Student: The target is a PPM-type phosphatase domain-containing protein from Pseudomonas: MILHLSLSQQGTDRTENRDVIGSIQSREAYLHVIADGTSRPGSGDLARALTHHLLKSFSRAEPSVTSCSDKALELVLSSLGEVHSNFCPDFPRASASYLALLVIDQTTVSIHAGDCCFGYLGKDQRLYWLSSPHCGPNWKGDLSHAVIADSPARKTLLNCMSYRRPHEPVVRSIQTVANTTWVLATDGFWAELSATDQLKAITEQTLAGCSTEDDVTFMLLRS

The starting minibinder is: RTAMDIFKELMKNPEFVKKFDKALKKAEKTGSDSDYDKLFAVVVRSLSAKDLAEFKKLLYEMSDEEHDEFLEEMPKVFKRVFGSR

Tutor: Every structure and binding outcome here is a computed prediction, with nothing measured experimentally.

Student: True or false: A41→E + L71→K in the binder strengthens binding.

Tutor: False; predicted binding is far weaker. A41 packs against the target's P89 and D90, and L71 against its P92 and R93. The mutant has no reliable docked position. Each change puts a charge near a like charge, so repulsion is plausible, but either could be responsible.

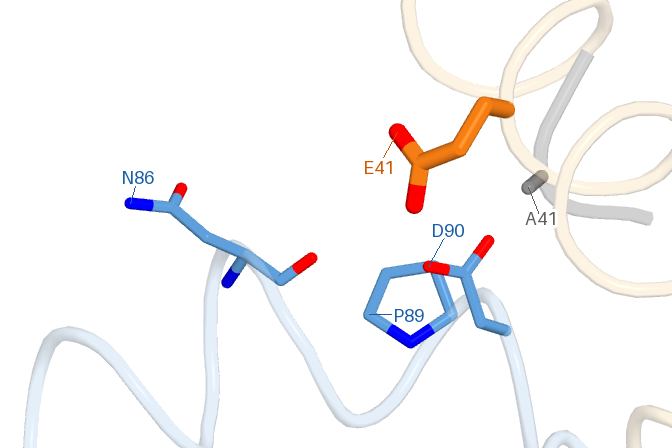
A41→E is overlaid on the earlier pose near N86, P89 and D90, with the old side chain gray, the new one orange and target residues blue. Here and below, any dashes link polar atoms that lie close in one sampled model; the discussion ignores those that don't recur across predictions.

Student: Is Y60→K likely to hurt the interaction?

Tutor: Yes, the prediction is much worse. Y60, in binder helix 4, rests on the target's R164, R165 and P166. Lysine only grazes R164, and the binder shifts. A positive charge may be unwelcome beside those arginines.

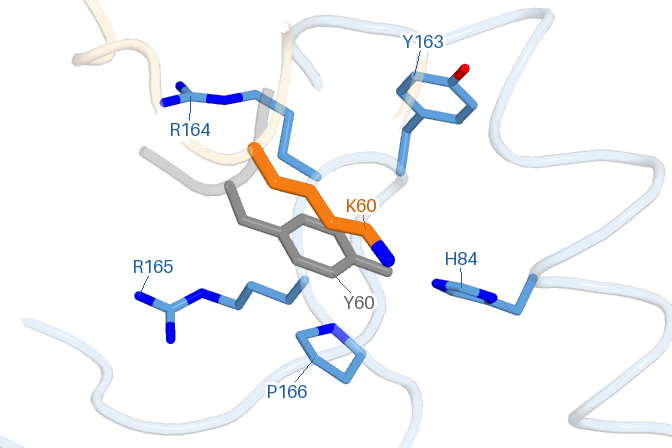
Y60→K is shown with target residues Y163, R164, R165 and P166.

Student: How would you characterise D64→K?

Tutor: Very unfavourable: modelled binding suffers badly. D64, in helix 5, forms a salt bridge with the target's R164 and touches its R40. No convincing complex emerges with lysine, probably because attraction turns into repulsion.

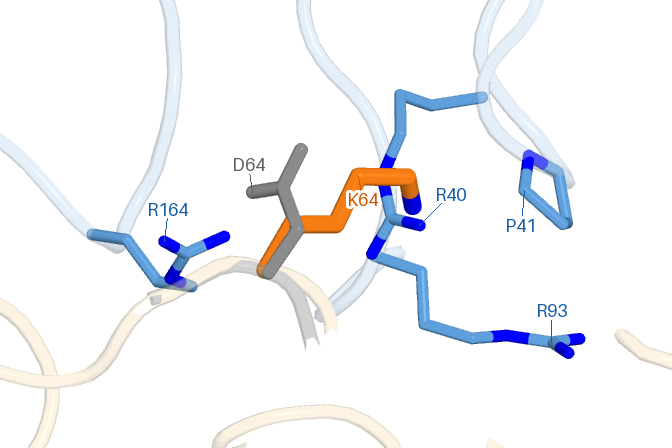
D64→K is overlaid on the earlier pose near target residues R40, R93 and R164.

Student: What's the effect of D68→S + L71→M?

Tutor: Negative, as predicted. Serine gives up D68's salt bridge to the target's R40, while methionine keeps L71's contact with P92 but not R93. The binder's S63 gains a backbone hydrogen bond to R164, but its D64 leaves R40 and its H67 loses a hydrogen bond to P92. The two changes can't be judged separately.

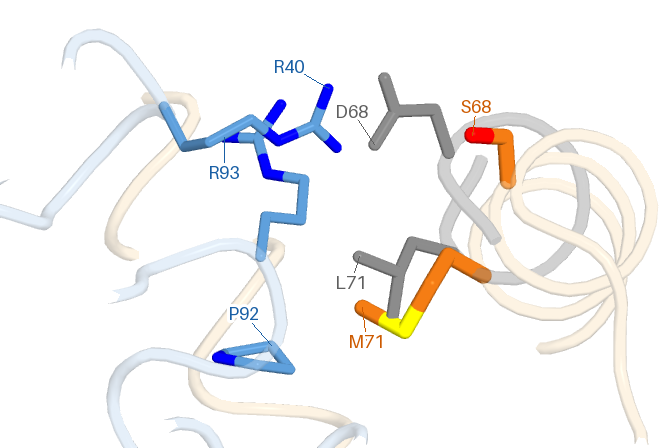
D68→S + L71→M is shown with target residues R40, P92 and R93.

Student: What verdict would you give F40→H?

Tutor: Unfavourable; computed binding drops sharply. F40, in binder helix 3, lies against the target's P89, P92 and Y163. Histidine keeps the latter two and hydrogen-bonds to P89's backbone, while the binder's H67 loses its bond to P92. This largely nonpolar patch seems to prefer a hydrophobic ring.

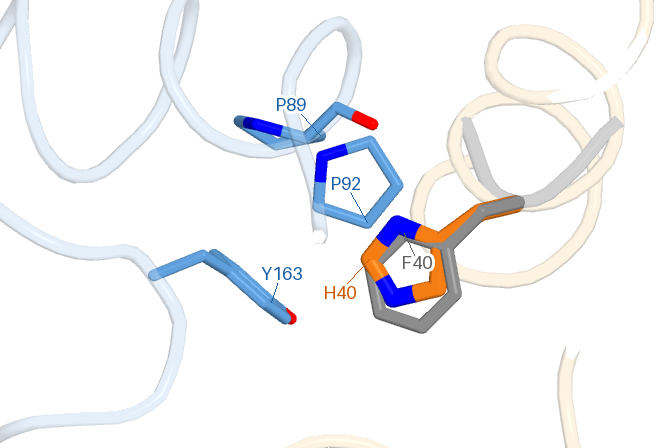
F40→H is shown with target residues P89, P92 and Y163.

Student: True or false: F40→L improves binding.

Tutor: False; it is expected to be much weaker. Leucine still touches the target's P92 and Y163 but misses P89. Hydrophobicity alone apparently isn't enough, and phenylalanine's broad, flat shape may matter too.

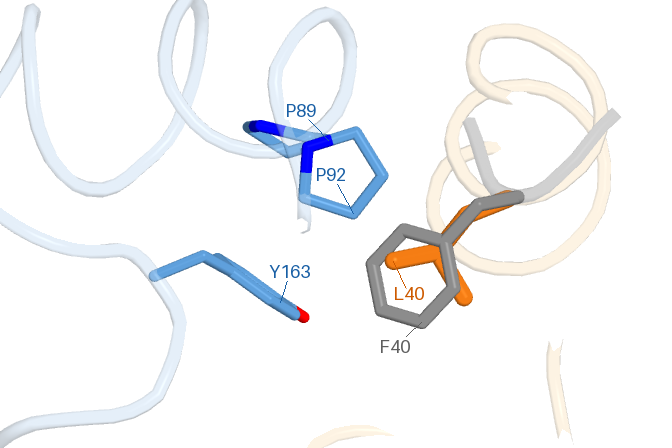
F40→L is shown with target residues P89, P92 and Y163.

Student: Would Y60→D + D64→N harm the interaction?

Tutor: Yes, severely, by prediction. The binder finds no dependable placement. The changes remove both the ring lying on the target's R164 to P166 and the charge paired with R164. Losing that salt bridge is a plausible cause, though neither change is isolated.

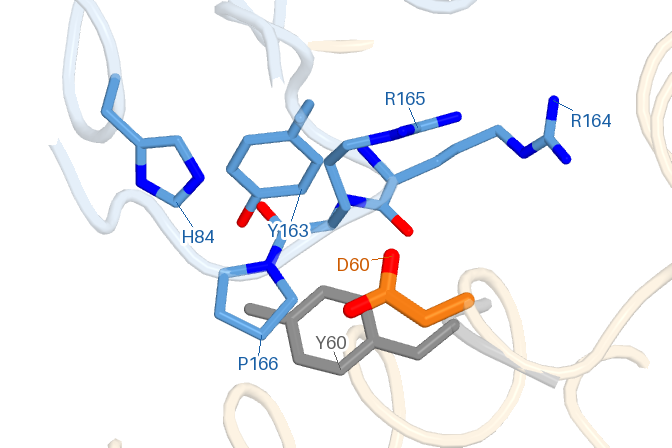
Y60→D is overlaid on the earlier pose near target residues R164, R165 and P166.

Student: Characterise the effect of H67→F.

Tutor: Favourable: predicted binding improves. H67, in helix 5, contacts the target's P92 and R164 and hydrogen-bonds to P92's backbone. Phenylalanine gives up that bond but keeps the packing and adds R93. A nonpolar ring probably suits the proline and the arginines' hydrocarbon stems. This mutant becomes the baseline.

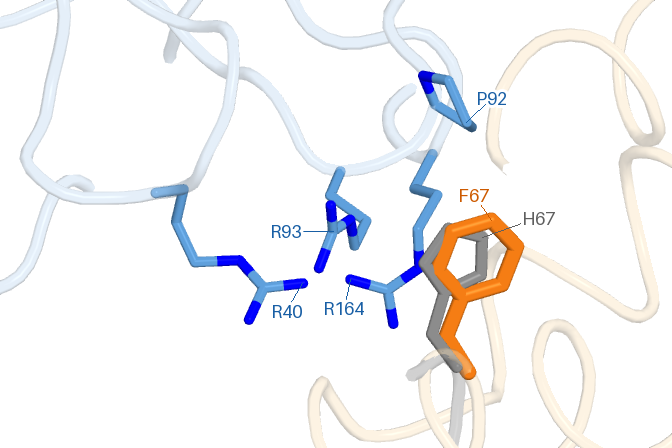
H67→F is shown with target residues R40, P92, R93 and R164.

Student: And F67→D?

Tutor: Negative, and strongly so in the model. The ring against the target's P92, R93 and R164 is gone, and the docking becomes uncertain. Despite the nearby arginines, this spot appears to need packing more than negative charge.

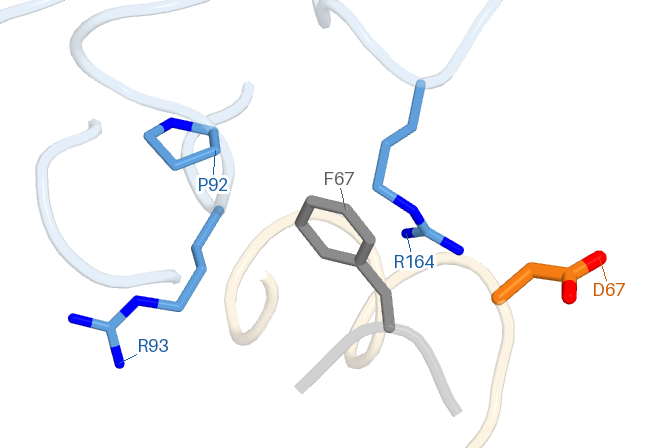
F67→D is overlaid on the earlier pose near target residues P92, R93 and R164.

Student: What's your verdict on F40→Y + L52→F?

Tutor: Unfavourable; predicted binding falls a long way. F52, in helix 4, packs on the target's Y163, which leucine only brushes, but Y40 loses P89. The binder's A41, V44 and L59 also lose contact with D90, P89 and Y163, respectively. Either larger side chain might be crowding the patch.

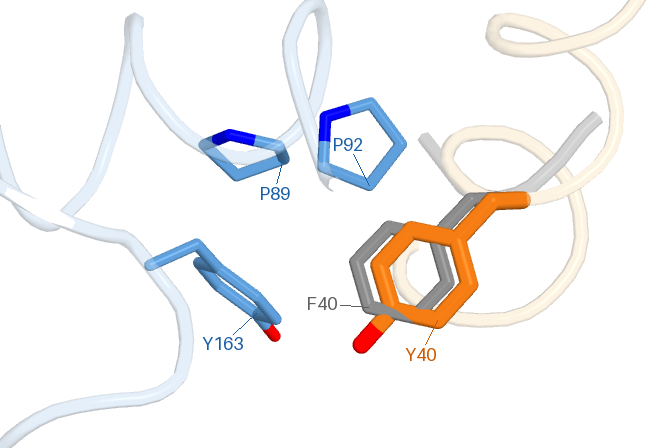
F40→Y is shown with target residues P89, P92 and Y163.

Student: True or false: A41→G + Y60→A strengthens binding.

Tutor: True, modelled binding improves. G41 trades alanine's packing on the target's P89 and D90 for a backbone-to-backbone hydrogen bond with P89, perhaps because glycine allows a closer approach. A60 hardly reaches R164, while the binder's L59 moves from Y163 onto R164. Neither change earns the credit alone, but the tyrosine is dispensable here, so lost packing may not fully explain Y60→K. Both changes join F67 in the baseline.

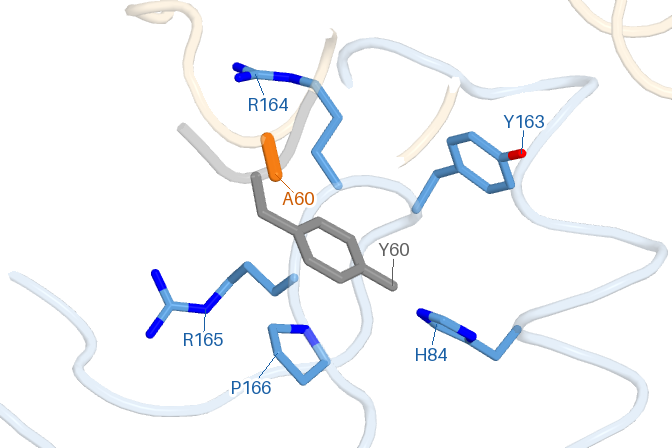
Y60→A is shown with target residues Y163, R164, R165 and P166.

Student: Is D33→E + L59→I likely to hurt?

Tutor: No, the predicted interaction stays about the same. D33, in helix 3, scarcely meets the target's R93, whereas the longer glutamate forms a salt bridge with it. I59 keeps leucine's packing on R164 but lacks its backbone hydrogen bond. The effects might cancel, or both be small. The baseline stands.

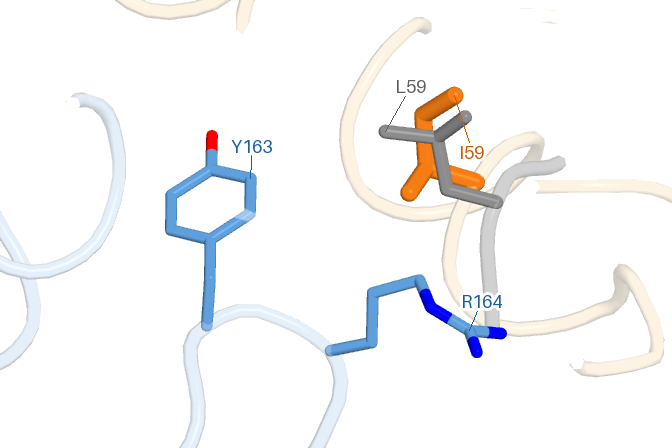
L59→I is shown with target residues Y163 and R164.

Student: How would you describe D37→N + M62→R?

Tutor: Very unfavourable: computed binding suffers greatly. N37, in helix 3, still touches the target's P92 but loses aspartate's salt bridge to R93, which now pairs with the binder's D68. R62, in a loop, keeps methionine's backbone bond to R164, while the binder's L59 stops packing there. Both changes make the binder more positive near arginines, so either could be costly.

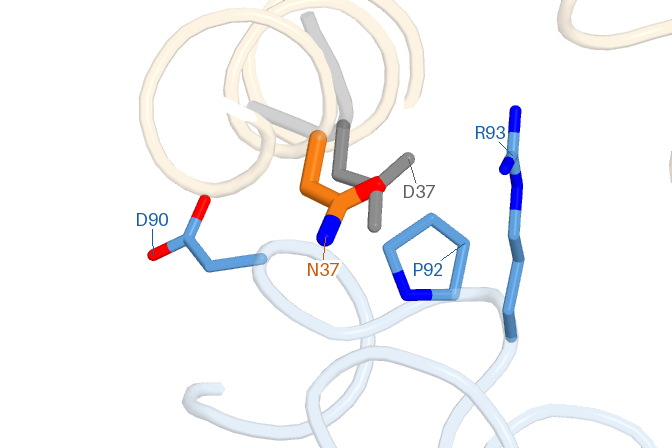
D37→N is shown with target residues D90, P92 and R93.

Student: What does D33→E do alone?

Tutor: Neutral, in the prediction. Glutamate again bridges to the target's R93 and also touches its P41. That may add little because the binder's D37 already pairs with R93. The baseline keeps D33.

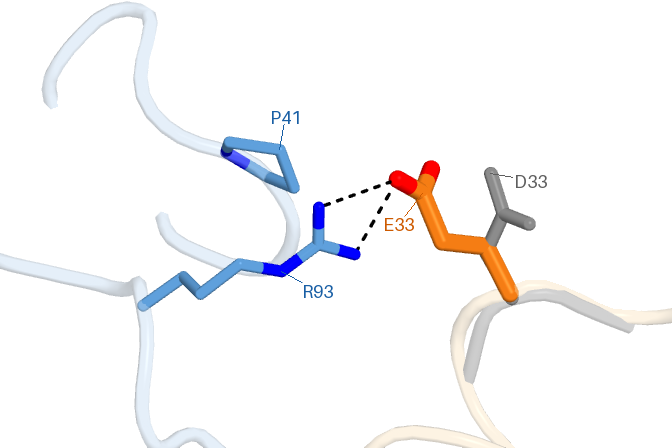
D33→E is shown with target residues P41 and R93.

Student: What verdict does D33→E + R85→L get?

Tutor: Neutral; expected binding is flat. E33 again meets the target's P41 and R93. Position 85, the binder's last residue, makes no lasting target contact as arginine or leucine. Neither change is kept.

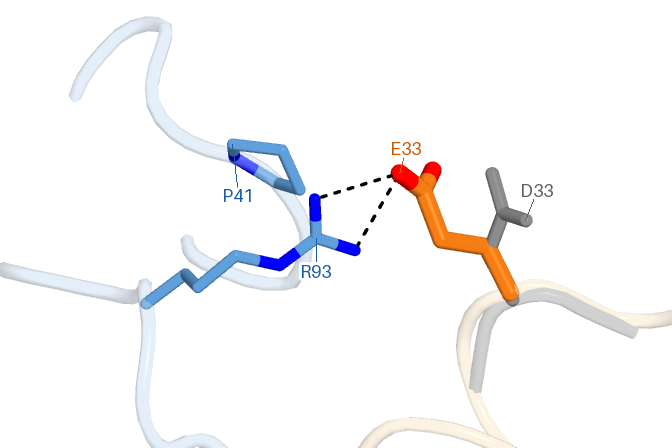
D33→E is shown with target residues P41 and R93.

Student: True or false: A49→P + K56→R tightens binding.

Tutor: False; predicted binding is essentially unchanged. Both sit in helix 4, where position 49 stays clear of the target. R56 keeps lysine's packing on the target's Y163 and adds hydrogen bonds to H84 and Y163's backbone. The contacts don't explain why this brings no gain, and the baseline holds.

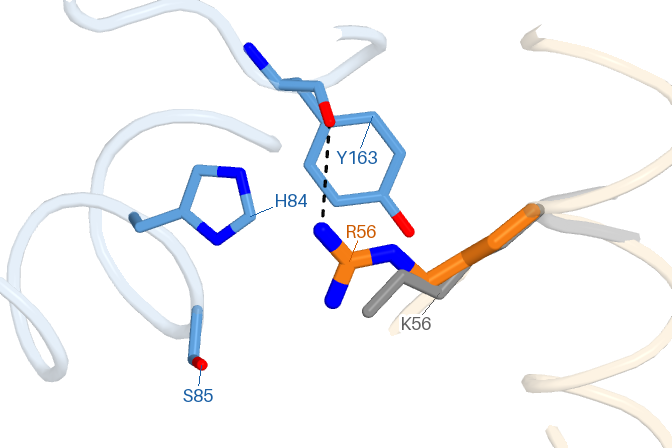
K56→R is shown with target residues H84, S85 and Y163.

Student: Would D33→E + K56→R weaken the interaction?

Tutor: No, it is predicted to stay much the same. E33 bridges to the target's R93, and R56 hydrogen-bonds to its H84 and Y163. These polar contacts may only replace ones with water. Neither change is adopted.

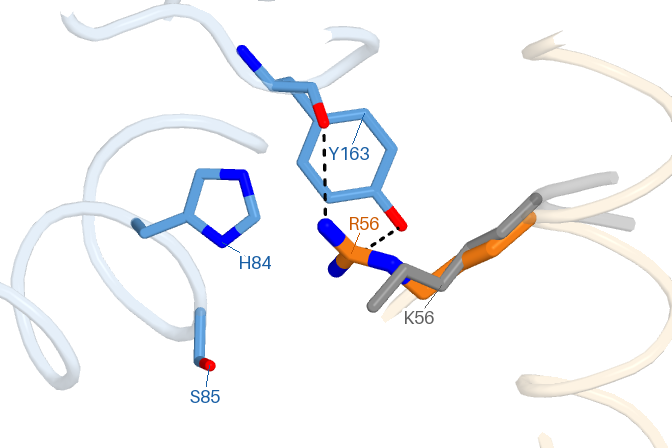
K56→R is shown with target residues H84, S85 and Y163.

Student: Which design is best overall?

Tutor: The baseline with A41→G + Y60→A + H67→F, which has a confidently modelled interface and better predicted binding than the start: RTAMDIFKELMKNPEFVKKFDKALKKAEKTGSDSDYDKLFGVVVRSLSAKDLAEFKKLLAEMSDEEFDEFLEEMPKVFKRVFGSR

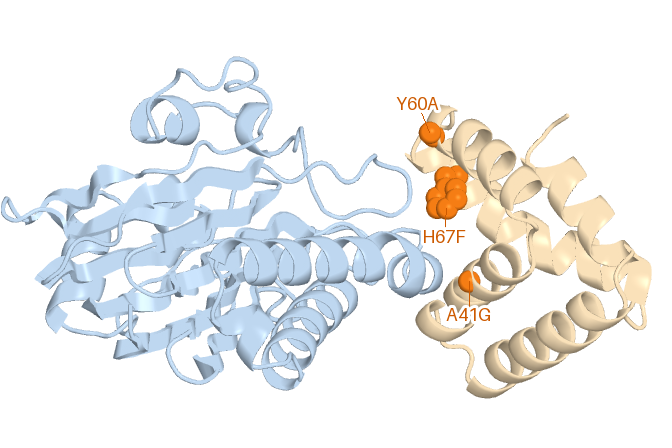
The final complex shows the target in pale blue, the binder in pale orange and the changed side chains as orange spheres.

Student: What does this target want from a binder?

Tutor: The predictions favor nonpolar packing on its P89, P92 and Y163, with acidic partners for the surrounding arginines. On the binder, that means phenylalanine at 40 and 67, supported by V44 and L71. Glycine at 41 and alanine at 60 are favored as a pair, and the backbone at 59 and 62 holds the target's R164.

They also favor keeping the binder's D64 against R164 and, less certainly, D37 against R93 and D68 against R40. Its R45 pairs with the target's D90, though that is never varied.

The changes to avoid in the binder are lysine at 60 or 64, aspartate at 67, and histidine or leucine at 40. Extra polar contacts from 33 or 56 are tolerated but bring no clear predicted gain.